Client: How does a binder grip a helix rich in alanine and leucine while also suiting the polar and aromatic loops beside it? That is the problem posed by this DUF1642 domain-containing protein from Enterococcus faecium.

The target is: MNKQIDEPQKPVVPKFVAEWFEKHKRNLDYSIWEYIREWDQQDRFSDFHQWFDKEPNNPIEILIRMKDGYEVEKEPLWAIKNADGNYLTKCALWGKDGVNYSFECNPSYRLLFTDKATADAAALLVNGIVEEVAER

The starting minibinder is: NELEELEEEVEELAKEAARNPNSKKNTEKFIKLAKRAKKLKEEIESSSSSSDSEEEKEILHQVIHQLINIIFYLVEMERSKNQ

Co-folded model of the target and the binder:
């Protein structure tokens, strides 16, 4: 008589957890044990340490489950818009001098930044406004 | 001269960004140079004079344009990673 096995849900984790996992996945059990053993020597201000210390849903179990697949939490993206409501986009090359930029109304062509500080700096240069892009 | 120094640093960053796209070091340098360029633009525009100010404005416009082109080495690599 076969017992039904519930399909486990894939963990959804922050990017820095995925990065730690990918670095250590070949020796995951040992790496987790060593991390805990050397707790006082860890960088307590790192995002991973703070997550490991504060995650209420058993971070060790989460890391072990990631071996069977996981998804990464979406990070916000940033676009730049001018006063006319047009988006900063990358132009096609014109002649021989390289890449240029333009402001276009079609949001499908807008540049998307993963780093807000970079988007803020770019907006200063083009006199635009940074807009958070909500992805599904 | 502050404008000359900025021009040299931006040109150097353009070369490094083309060689090593999506570099965190280059992104941090871009942010720093962009802020310096904006500040210098405001100073030059506020202390207007005739021909000397126009020459400085033209040079600064070219420096800012080069900075904007550097964005494309930084953004294009980061965007393609997630999409």
């Amino acid at each position: 008589m076969n017992k039904q096995i519930d399909e486990p849900q894939k963990p959804v984790v922050p990017k820095f957890v995925a990065e730690w996992f990918e670095k250590h996945k070949r020796n995951l059990d040992y790496s987790i044990w060593e991390y805990i053993r050397e707790w006082d020597q860890q960088d307590r201000f790192s995002d991973f340490h703070q997550w490991f210390d504060k995650e209420p849903n058993n971070p060790i179990e989460i890391l072990i489950r990631m071996k069977d697949g996981y998804e990464v939490e979406k990070e916000p993206l940033w676009a730049i818009k001018n006063a006319d409501g047009n988006y900063l986009t990358k132009c096609a090359l014109w002649g021989k001098d390289g890449v240029n930029y333009s402001f276009e109304c079609n949001p499908s062509y807008r540049l998307l930044f993963t780093d807000k500080a970079t988007a803020d700096a770019a907006a200063l240069l083009v006199n635009g406004i940074v807009e958070e892009v909500a992805e599904r | 001269n502050e404008l000359e120094e900025l021009e040299e640093e931006v040109e150097e960053l353009a070369k490094e960004a083309a060689r090593n796209p999506n570099s965190k070091k280059n992104t941090e340098k871009f942010i720093k140079l962009a802020k310096r360029a904006k500040k210098l633009k405001e100073e030059i525009e506020s202390s207007s004079s005739s021909s000397d100010s126009e020459e400085e404005k033209e040079i600064l416009h070219q420096v800012i344009h080069q900075l904007i082109n550097i964005i494309f080495y930084l953004v294009e690599m980061e965007r393609s990673k997630n999409q």

Consultant: All structures and outcomes here are computed predictions, not measurements. The binder meets the site with its second and third helices. Residues numbered above 83 are the target's, and the rest are the binder's unless I say otherwise.

Client: The first trial is I31M+V75A. I31 rests against A117, T118 and A121, and V75 against F113. What happens?

Consultant: It ranks worse than the start, which remains the working design. No reliable pose emerges, though alanine may be too short to cover F113.

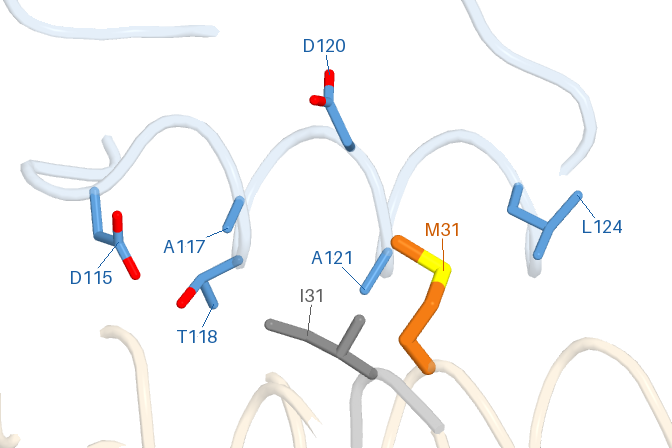
I31M near A117, T118 and A121, with the old side chain gray, the new one orange and target residues blue. Here and below, any dashes link polar atoms that lie close in one sampled model; only those that persist from model to model count as bonds in the text.

Client: What about I31F+L67W? L67 lies against L125, on the target helix that I31 also touches.

Consultant: That ranks far worse, and its placement is uncertain. Two large rings may crowd the closely fitted helices.

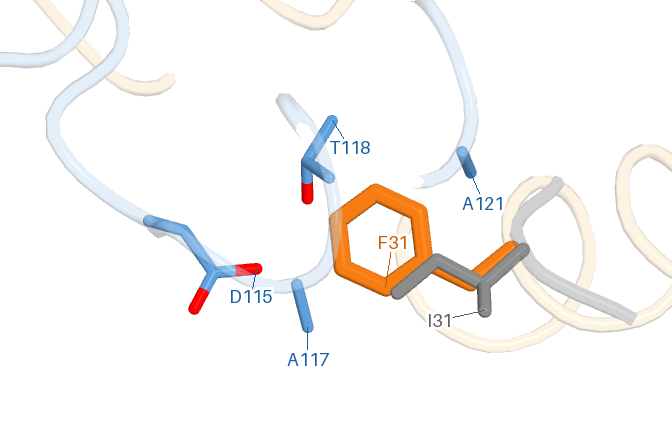
I31F overlaid on the earlier pose, near A117, T118 and A121.

Client: And I31L+A34G, where A34 contacts A121 and L125?

Consultant: It ranks far lower, with no dependable pose. Glycine removes a methyl group and tends to loosen helices, but leucine's different branching could also matter.

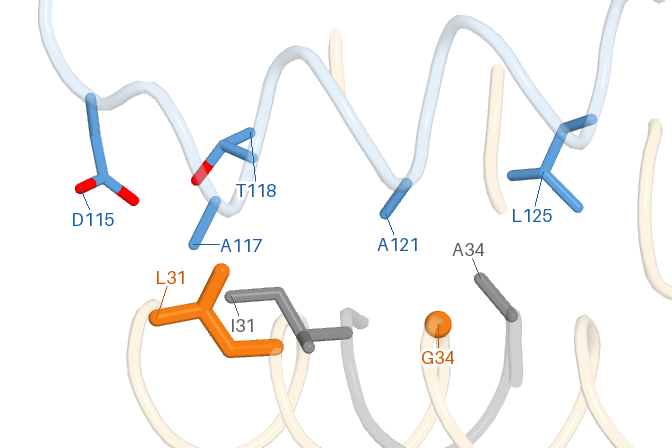
I31L+A34G beside T118, A121 and L125.

Client: In T27E+N69F, T27 only grazes D115 and T118, and N69 grazes V99 and N100.

Consultant: The pair ranks better and becomes the working design. E27 hydrogen-bonds to T118 despite the nearby negative charge of D115, and F69 settles against V99. Longer reach and added hydrophobic contact may both help.

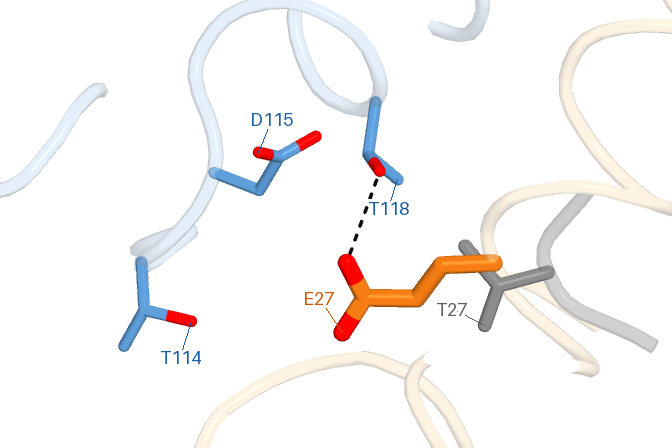
T27E beside T114, D115 and T118.

Client: How does Q66N+F72Q fare? Q66 has no lasting contact, while F72 sits among K90, V99, N100, Y101 and L111.

Consultant: It ranks higher, and both substitutions are kept. In a shifted pose, Q72 hydrogen-bonds to the T89 backbone and touches C91, Y101 and L111. F69 gains W94, and I71 trades F113 and A122 for T118. A flexible chain may suit this loop better than a ring, although N66's share is unknown.

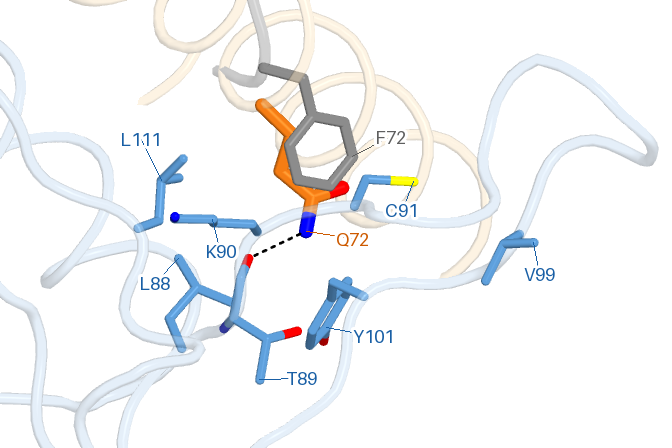
F72Q among T89, C91, Y101 and L111.

Client: Take E27Q+K38V. E27 bonds to T118, while K38 leans on L124 and hydrogen-bonds to N127.

Consultant: The rank is about the same, so the working design stands. Q27 keeps the T118 bond, and V38 contacts L124 and L125. Neither original charge seems essential.

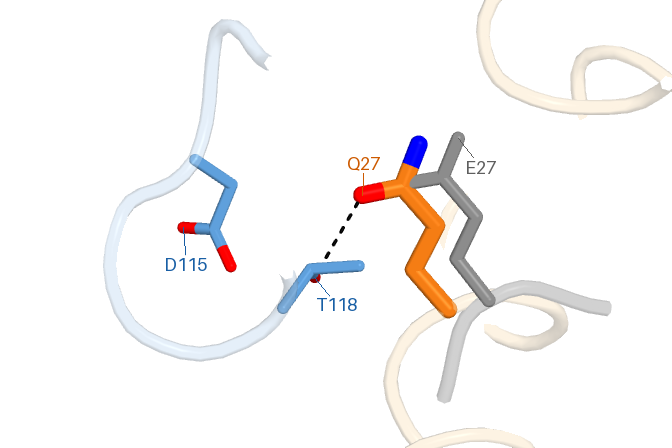
E27Q beside D115 and T118.

Client: What of K38A+E78W, changing that lysine along with E78, which hydrogen-bonds to T114?

Consultant: This one ranks worse. The pose shifts, and A38 still meets L124, but W78 only brushes K90 and R110. Losing the T114 bond is a plausible cause.

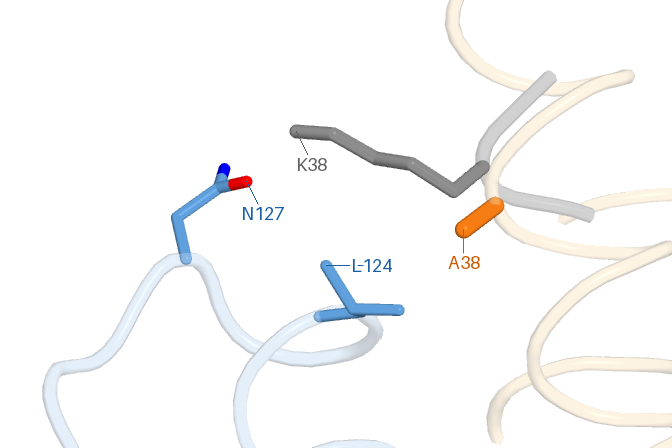
K38A near L124 and N127.

Client: With I64V+Y73I, the old residues touch L125 and W94, respectively.

Consultant: The result ranks far lower. V64 still reaches L125, whereas I73 loses W94. That suggests the aromatic contact matters, though shortening I64 may cost something too.

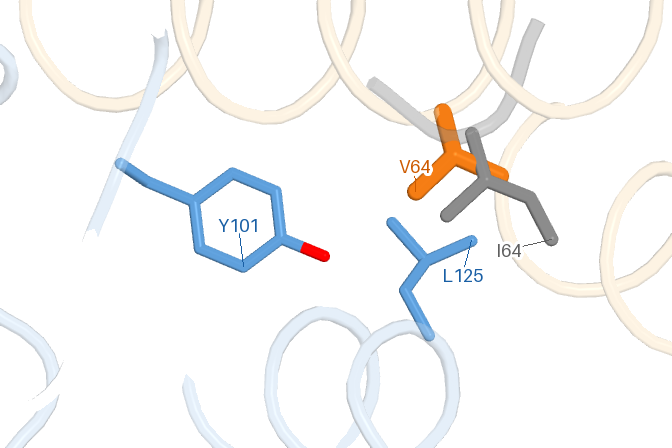
I64V near Y101 and L125.

Client: And E27G+I71T, where both original residues contact T118?

Consultant: It ranks lower. G27 hardly reaches T118, T71 lies against F113, and the bonds from Q72 to T89 and E78 to T114 disappear. Those lost polar links probably contribute.

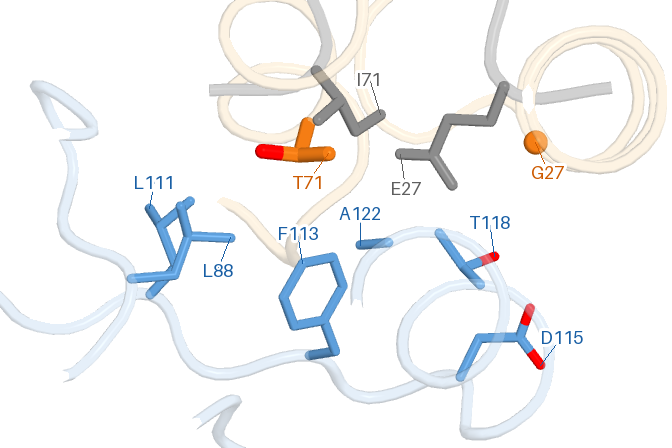
E27G+I71T around F113, D115 and T118.

Client: Consider H65S+I68F. H65 hydrogen-bonds to N100, and I68 nestles against Y101, L125 and V126.

Consultant: Together they rank far worse. F68 keeps the same neighbours, but S65 loses N100, while E27 leaves T118 and F69 leaves W94. Serine may be too short, or the ring may disturb the wider fit.

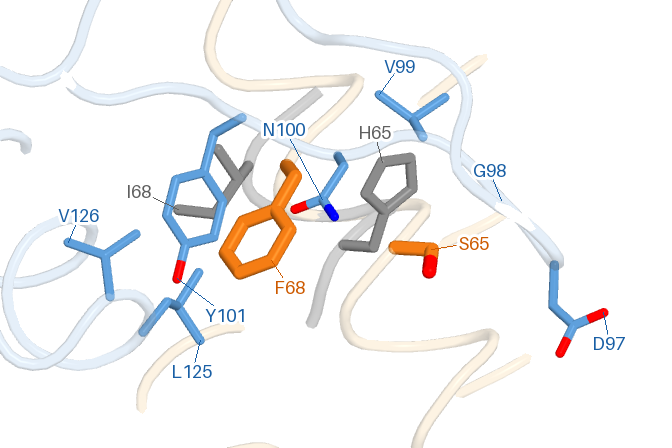
H65S+I68F near N100, Y101, L125 and V126.

Client: What does F30I+K41W do? F30 spans T118, A121, A122 and L125, while K41 skims L125 and N127.

Consultant: It ranks far below the working design. I30 only grazes A121, W41 finds no steady partner, and E27 and I31 both lose T118. Isoleucine probably cannot replace the ring's broad coverage.

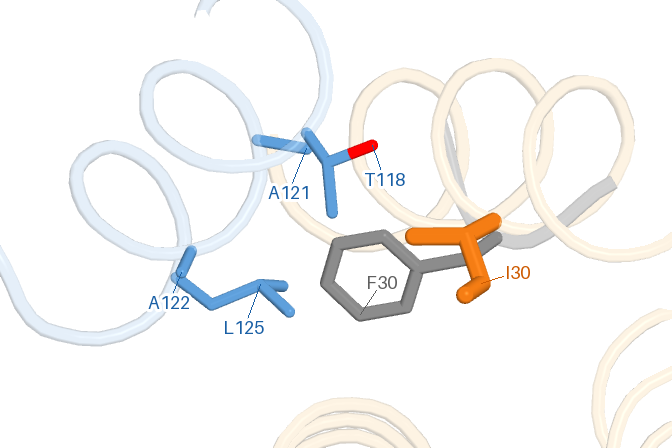
F30I facing T118, A121, A122 and L125.

Client: How about K38G+Q72M? These residues hydrogen-bond to N127 and the T89 backbone, respectively.

Consultant: The ranking is essentially unchanged, and neither is kept. G38 scarcely meets L124, M72 contacts K90 and C91, and K41 picks up a bond to N127. So Q72's backbone bond appears dispensable when another flexible chain takes its place.

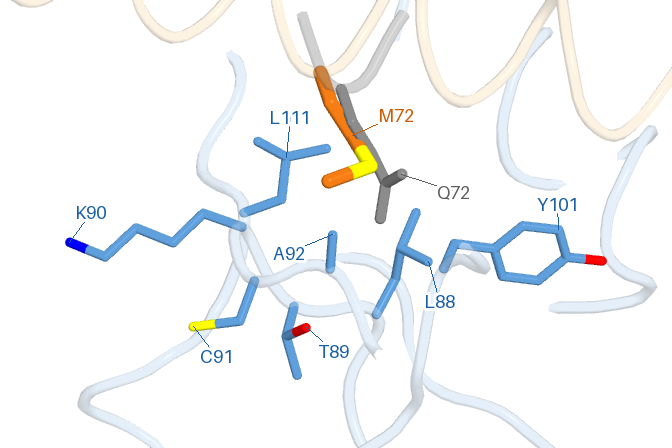
Q72M near T89, K90 and C91.

Client: In I44L+R79K, I44 has no stable target contact, and R79 just brushes the target's L77 and L112.

Consultant: That ranks better and becomes the working design. L44 stays off the target, and K79 sits near the likewise positive K90. These contacts do not explain the gain.

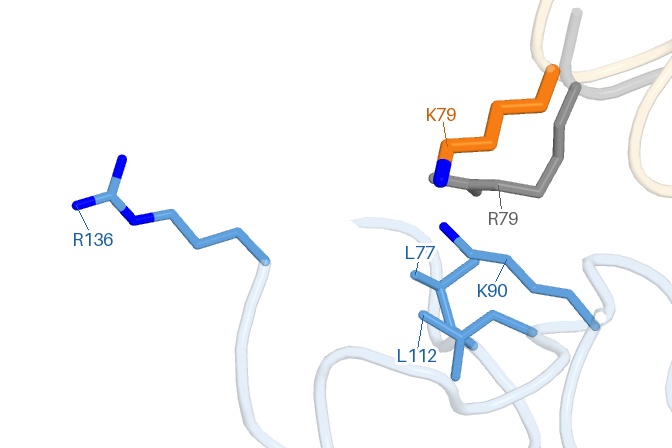
R79K near the target's L77, K90 and L112.

Client: What about I31P+A34W? Both original residues face the target helix around A121.

Consultant: The variant ranks far worse and cannot be placed with confidence. Proline probably distorts the binder's helix, and tryptophan may not fit where alanine does.

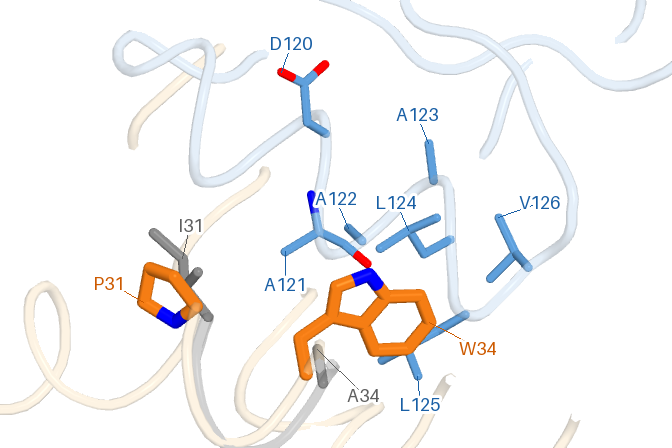
I31P+A34W overlaid on the earlier pose, near A121, L124 and L125.

Client: And I71Q+E78S? I71 touches T118, and E78 bonds to T114.

Consultant: It ranks far lower, without a trustworthy pose. Glutamine may bury an unpaired polar group, and serine may fall short of T114.

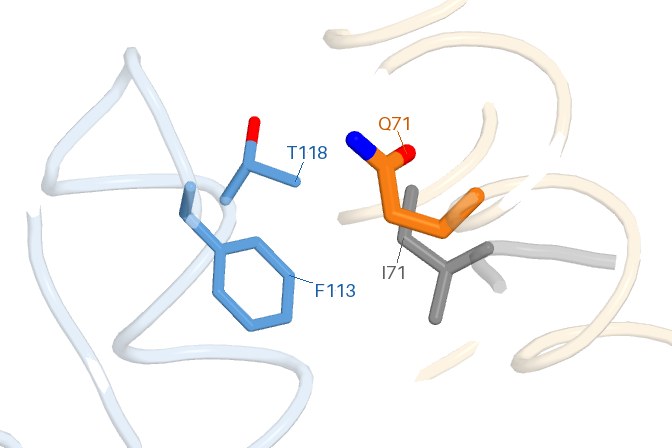
I71Q near F113 and T118.

Client: How does E27D+N66D compare? E27 bonds to T118, and N66 lightly touches V99.

Consultant: It ranks far worse. D27 loses T118 but stays near D115, D66 has no steady contact, and H65 loses packing against N100 and Y101. The shorter acid at 27 likely keeps the repulsion without the compensating bond.

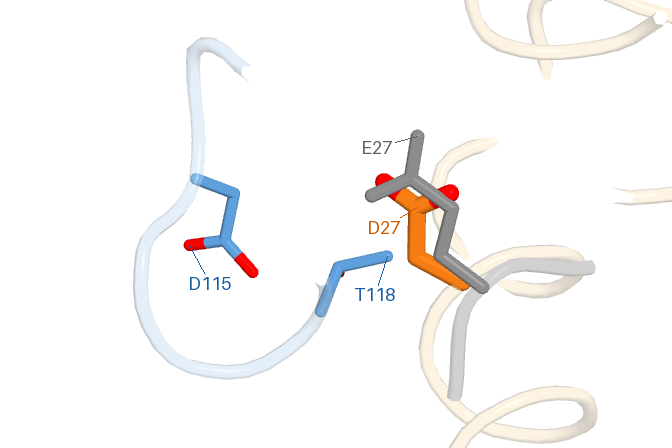
E27D beside D115 and T118.

Client: Which design comes out best overall?

Consultant: The one carrying T27E+I44L+Q66N+N69F+F72Q+R79K. It ranks far better than the start and has a confidently predicted interface.

Its sequence is: NELEELEEEVEELAKEAARNPNSKKNEEKFIKLAKRAKKLKEELESSSSSSDSEEEKEILHQVIHNLIFIIQYLVEMEKSKNQ

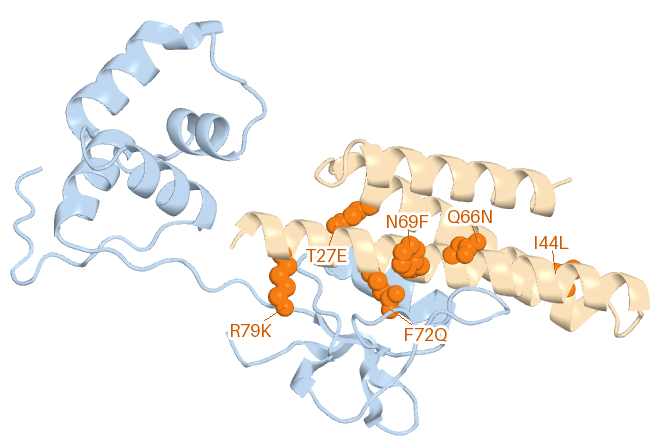
The final complex, with the target pale blue, the binder pale orange and substituted side chains as orange spheres.

Client: So what does this target want from a binder?

Consultant: The substitutions come in pairs, so individual roles are inferred. Against the target helix, the predictions favor a closely fitted hydrophobic face: aromatic F30, branched I31 and small A34, joined by aliphatic I64, L67, I68 and I71.

Toward the loops, they favor aromatics at 69 and 73 near W94, H65 bonding to N100, and V75 against F113. Position 72 suits a flexible glutamine or methionine. Position 27 suits glutamate or glutamine, long enough to bond to T118, and E78 supplies the bond to T114. Position 38 seems tolerant.

They disfavor added bulk or helix-breaking residues in the hydrophobic face, polar residues at 71, and shorter side chains at 27, 65 and 78.